# Designing a minibinder for a Pseudomonas N-acetyltransferase domain

The target is an N-acetyltransferase domain-containing protein from Pseudomonas.

Target sequence: MLALHTEQLYFRTMVESDWPLFLRLHSEPQTMQFVFGEIAEEQIRKGFDHRLPAWTPQSEHWLCLVVVDKASEQELGVSGFRILSPGHAEVGTLLLPEFQGKGFGTESRRAIIDYAAAIGLESLESTVTDGNIASCKVLEKCGFVFERRVPHAYQIGDQWFDDLIYQLRLT

Starting binder sequence: NEVPLAPESRALMEKSVEQFPGSRELLDRLYAFFQRGAQAILAANPGDEEAREELREKEQRLVEDIQFEPASKRAQAANQ

In silico complex, binder last:
Amino acid sequence: MLALHTEQLYFRTMVESDWPLFLRLHSEPQTMQFVFGEIAEEQIRKGFDHRLPAWTPQSEHWLCLVVVDKASEQELGVSGFRILSPGHAEVGTLLLPEFQGKGFGTESRRAIIDYAAAIGLESLESTVTDGNIASCKVLEKCGFVFERRVPHAYQIGDQWFDDLIYQLRLT
Amino acid sequence: NEVPLAPESRALMEKSVEQFPGSRELLDRLYAFFQRGAQAILAANPGDEEAREELREKEQRLVEDIQFEPASKRAQAANQ
């Protein structure tokens, strides 16, 4: 078991029995409303399966950890990272709607940052949709610095959205 | 970009970029990293068709994950 925890949270590797959680995280309209309604359960299942193999720093797949509330033992979502190049990773967090906006995302990101530093990563990056000011402020509180804009990163309906890329140096 | 080990991987890469043009840079970075490791393995194991097939399967899974992930990143951005 991972020895990764915070004041309110602990983290564990995702296992087969977490499929209902992973499916819900990728099927909830409130969290997935930019999804075109075309993410078939089969595609979600492939993403789940690809995250189950044991992770090492040489892995090409996501380190995918289940975020758990210590007090209630409720599983809040998943958080982790994927190596993009030697020493550099992309971080990501996905919480169930009922646990969003309560500081759990920030607390888990700080834990993931600490873990990344402990295993020797040199830098992290994170992506935020342009216009999501609250998320940008959270990244800045965690020490991330704006790096660049990705124009027309994705489309929802007829509308295009830009992504903002933030970087954090760990060394 | 390096040439994909499997033809299916090329098709999946193009499909991802059709839906999520911003994914091209991410896809290129992840694929370059994967390919560098894969080429080292193949060079150390010349003629090992089983190793080559395992790498083709890993390649395809990596590209499928990129295709899936723009939606996941969008949901993540709503965490605060």

All structures and binding effects described here were computed, not measured.

## Helix 3 and the binder's tail

The S72Q variant's predicted affinity for the target was maintained. In helix 3, serine had only grazed target H26, whereas glutamine hydrogen-bonded to target R51 and packed against W62. These contacts brought no evident benefit, and the starting design was kept.

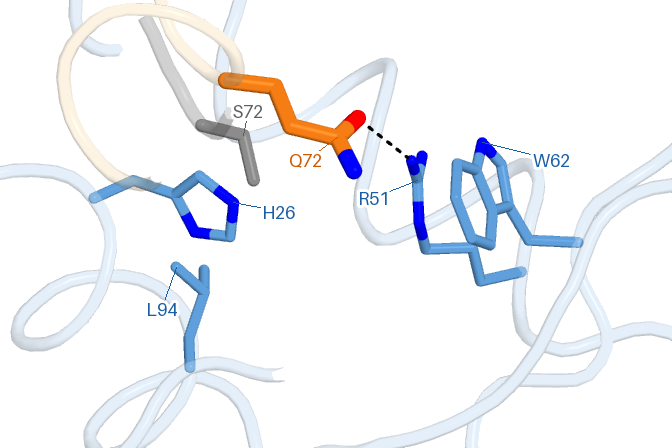
S72Q near target H26, R51 and W62, with the old side chain gray, the new one orange and target residues blue. Here and below, any dashes link polar atoms that lie close in one sampled model; the discussion ignores those that don't recur across predictions.

There was reason to expect that N79R would make binding far weaker. This tail asparagine had rested on target L95 and hydrogen-bonded to its backbone. The variant could not be placed reliably on the target, perhaps because long, charged arginine did not fit a site suited to a short amide.

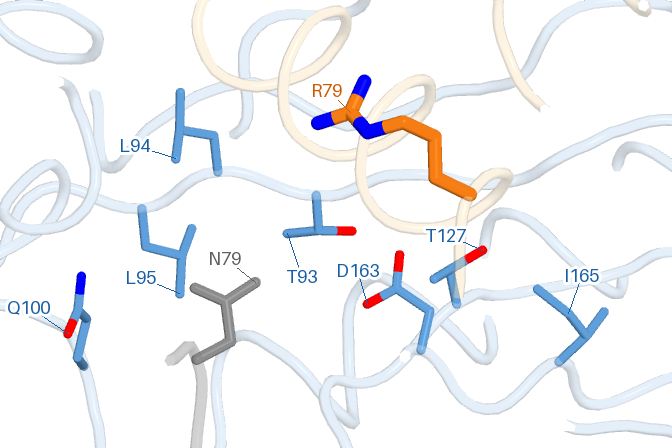
N79R, laid onto the earlier pose, near target T93, L94 and L95.

The Q76R variant was predicted to keep the starting affinity. In helix 3, glutamine had packed on target G92 and hydrogen-bonded to the T93 backbone. Arginine lay against target W62 and L94 and formed a salt bridge with E90, but also approached positive R82, which may have cancelled the gain. It was not kept.

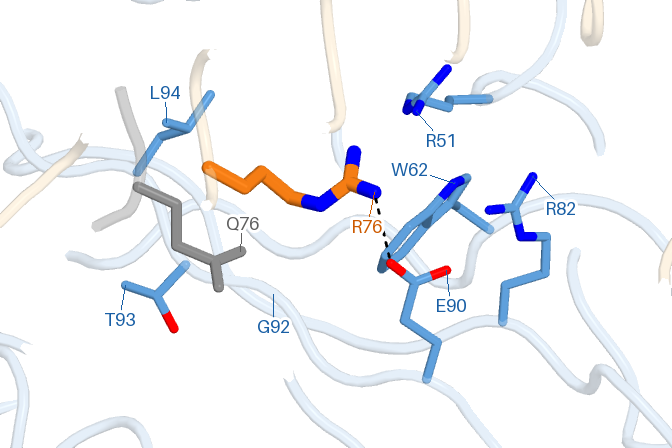
Q76R near target W62, R82, E90 and L94.

Carrying L62F, the binder was expected to attach far less firmly. This helix 3 leucine had no consistent target contact, and the variant had no dependable pose, so contacts offered no explanation. The bulkier ring may have disturbed the binder's own packing.

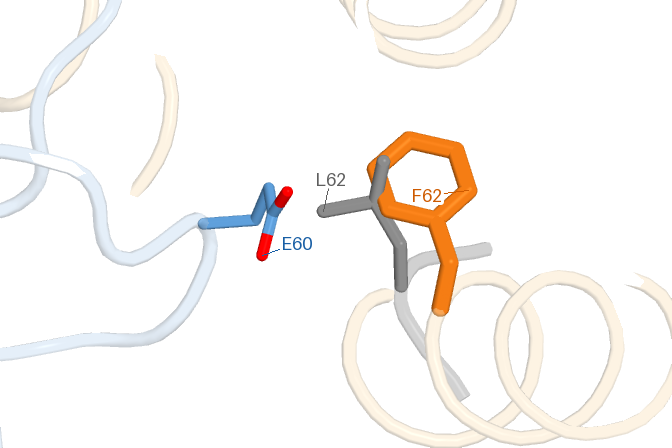
L62F, laid onto the earlier pose, near target E60.

The K73D variant's modelled affinity decreased. The helix 3 lysine had brushed target E90 and T127, while aspartate packed on W62. The binder shifted, gaining a salt bridge to target D163 but losing one to K46 and the hydrogen bond to L95. A negative charge near E90 was plausibly unwelcome.

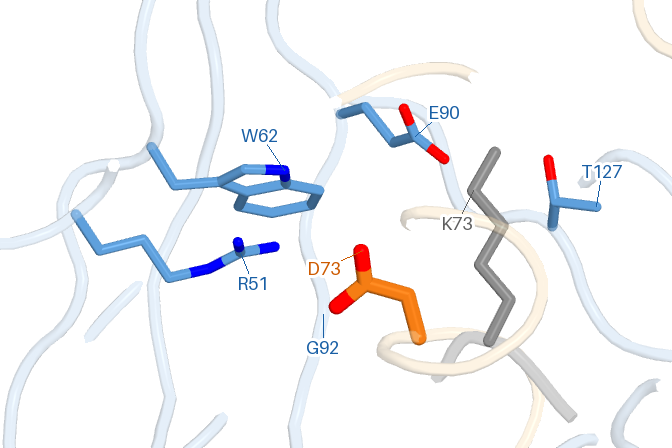
K73D near target W62, E90 and T127.

There was reason to expect that S72Q+R74M would strengthen binding, and this became the best design so far. Binder Q72 again reached target R51 and W62. Nearby in helix 3, arginine had lain against target F34 and Y154, whereas methionine packed on F36, Y154 and I156. Since S72Q alone had been neutral, the gain probably came from giving that hydrophobic patch a flexible, uncharged partner, though the edits may have cooperated.

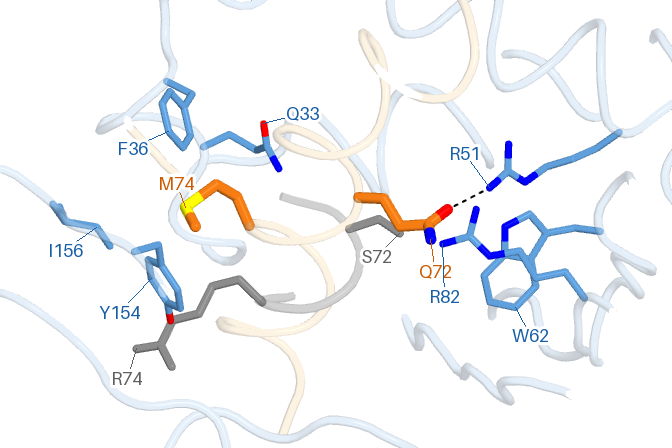
S72Q+R74M near target F36, R51, W62, Y154 and I156.

## Contacts from helix 2, helix 3 and the tail

The L26T+E69D variant was predicted to match the affinity of the best design so far, and was not kept. In helix 2, leucine had packed on target R82 and L84, which the smaller threonine hardly reached. In helix 3, aspartate preserved glutamate's salt bridge with target R82, suggesting that charge mattered more there than length.

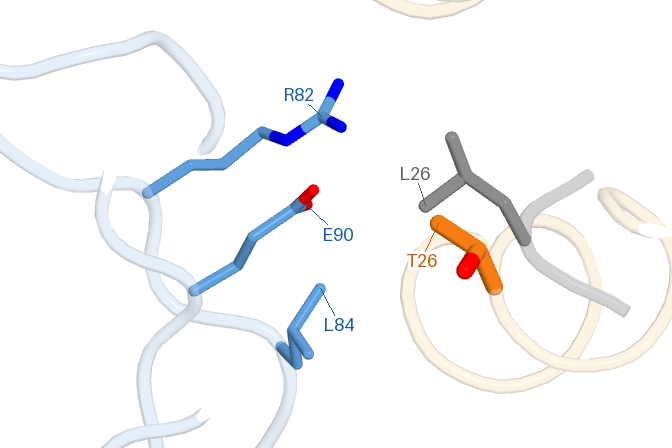
L26T near target R82, L84 and E90.

Carrying Q72N+Q80F, the binder was expected to attach less firmly. The shorter asparagine gave up the hydrogen bond to target R51 and the packing on W62. At the tail's end, phenylalanine rested on target N132, and that position's backbone hydrogen bond to Q100 disappeared. Either edit could have been responsible.

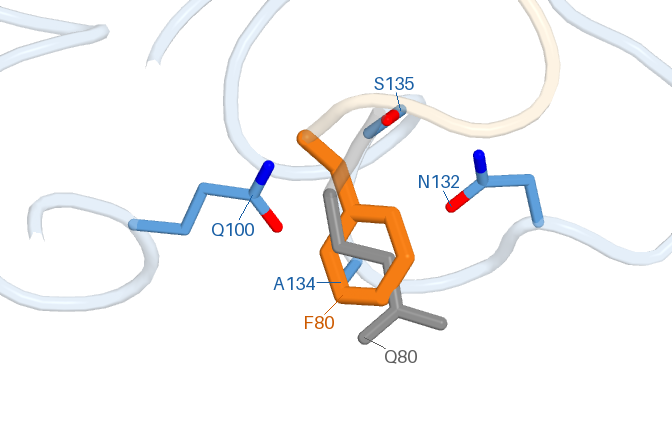
Q80F near target Q100, N132 and S135.

The L30F+A78E variant's computed affinity fell sharply. In helix 2, phenylalanine retained leucine's contact with target R82 and added L84. At the end of helix 3, alanine had packed on target T31, while glutamate only skimmed Q30, T31 and Q100. A larger, charged residue may have suited that spot poorly, but neither edit was tested alone.

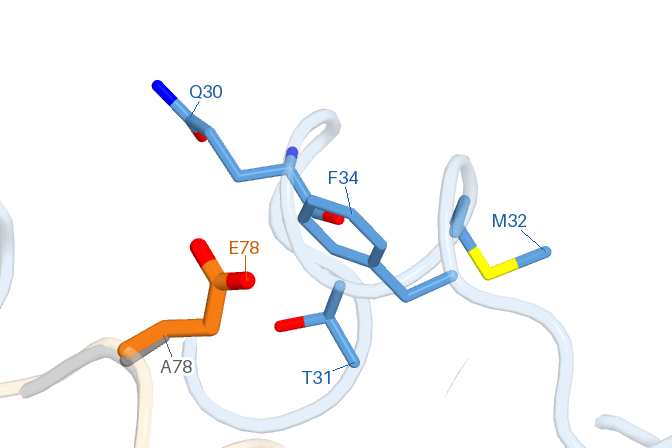
A78E near target Q30, T31 and M32.

There was reason to expect that Q76L+Q80T would weaken binding. Leucine packed on target L94, as glutamine had. Threonine kept the tail's backbone hydrogen bond to target Q100 and added another through its side chain. Binder F20 lost contact with target F36, but the contacts did not clearly explain the decline.

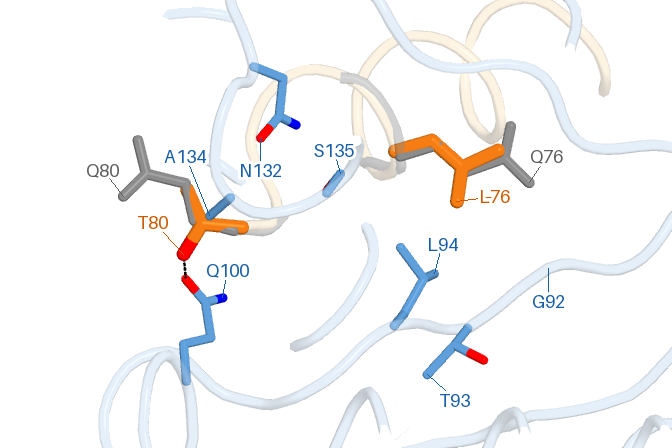
Q76L+Q80T near target G92, L94 and Q100.

The E25Q+D65P variant was predicted to lose much of its affinity. In helix 2, E25 had formed a salt bridge with target R148, and in helix 3, D65 had packed against and hydrogen-bonded to target H50. No reliable pose emerged for the variant. Proline tends to break helices, making it the likelier cause, although the lost charges may have contributed.

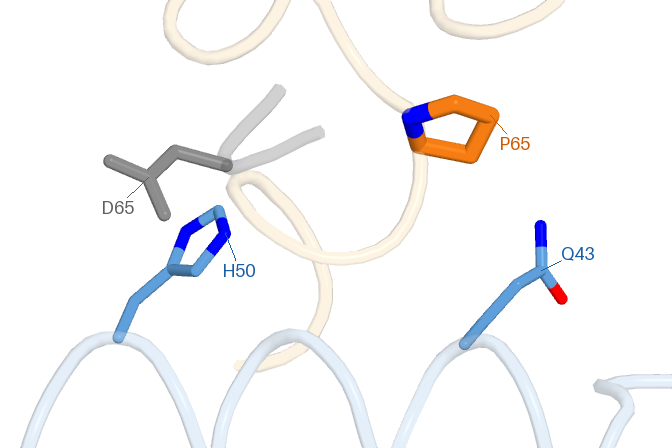
D65P, laid onto the earlier pose, near target Q43 and H50.

## Around target E60 and H50

Carrying F33R, the binder was expected to attach more firmly, and this became the best design so far. The helix 2 phenylalanine had packed on target E60, I83 and L84. Arginine still lay against E60 and L84, and added hydrogen bonds to the backbones of E60 and I83. A positive hydrogen-bond donor apparently suited the backbone carbonyls and acidic side chain better than a nonpolar ring.

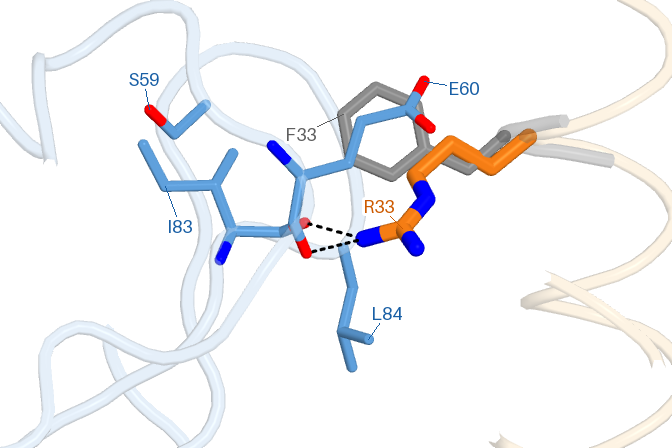
F33R near target E60, I83 and L84.

The R61K variant's predicted affinity was maintained. Both long, positive side chains packed on target H50 from helix 3, which probably made the swap easy to tolerate. Arginine was retained.

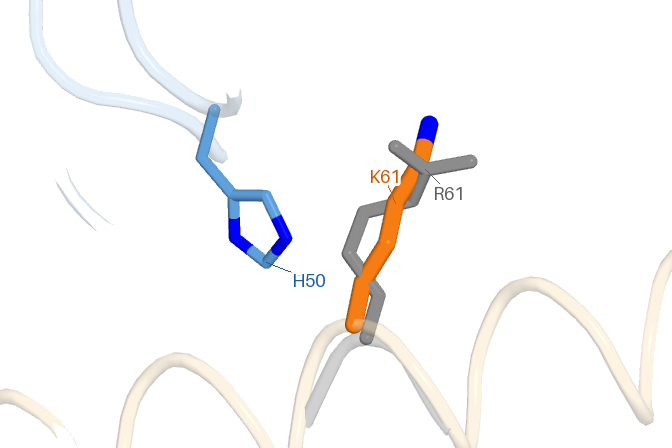
R61K beside target H50.

## Around target R82 and S135

There was reason to expect that L26Y would make binding stronger, and it became the best design so far. Tyrosine kept leucine's packing on target R82 and added a hydrogen bond to it. The pose shifted, giving binder Q19 a backbone hydrogen bond with target Q155 and binder R61 a bond to H50, while salt bridges to target R148 and E125 disappeared. The shorter threonine had hardly reached R82, so the benefit may have required both reach and a hydroxyl, or come partly from the shift.

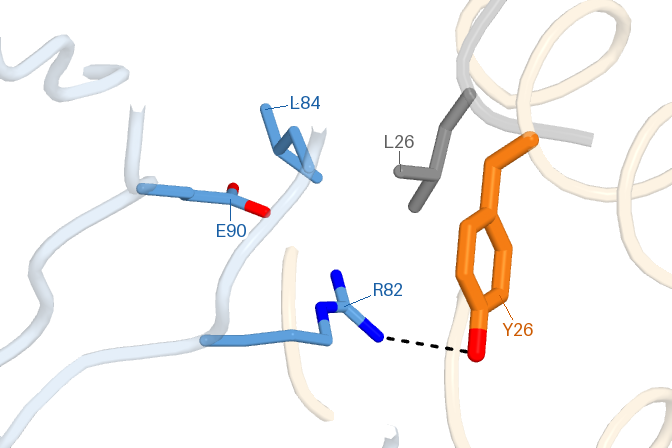
L26Y near target R82, L84 and E90.

The Q80K variant was predicted to keep the affinity of the best design so far, and was not adopted. The terminal glutamine had hydrogen-bonded through its backbone to target S135, whereas lysine only grazed Q100, N132 and A134. Those bonds therefore seemed dispensable.

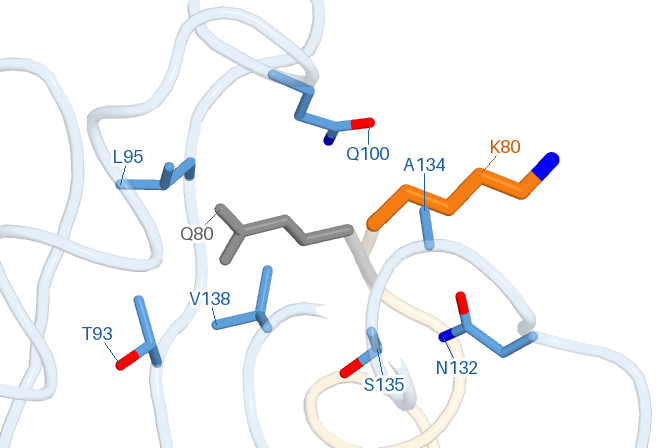
Q80K near target Q100, N132, A134 and S135.

## What the target wants

The best design overall carried L26Y+F33R+S72Q+R74M. Its interface was confidently modelled, and its predicted binding was far better than the starting design's.

Final binder sequence: NEVPLAPESRALMEKSVEQFPGSREYLDRLYARFQRGAQAILAANPGDEEAREELREKEQRLVEDIQFEPAQKMAQAANQ

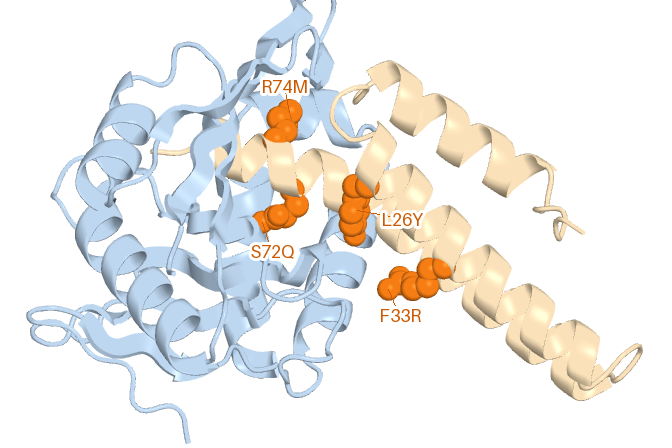
The final complex, with the target pale blue, the binder pale orange and side chains that differ from the start as orange spheres.

The predictions favor an intact helix 3 carrying most of the interface. They support hydrophobic methionine at binder position 74, against target V35, Y154 and I156. Binder F68 also packed extensively, among target F22, H26, F36 and I44, though it was never varied. Around these, the models favor an acid at binder position 69 for target R51 and R82, lysine at 73 for target E90, and asparagine at 79 for the target's L95 backbone.

On helix 2, they favor side chains that both pack and make polar contacts: tyrosine at 26 for target R82, and arginine at 33 for target E60, with which it formed a salt bridge in the final model. Binder positions 61, 72, 76 and 80 each tolerated a polar substitution without predicted gain.

The predictions argue against phenylalanine at binder position 62, aspartate at 73 and arginine at 79. Proline at 65 and glutamate at 78 are also suspect, though each was tested only alongside another edit.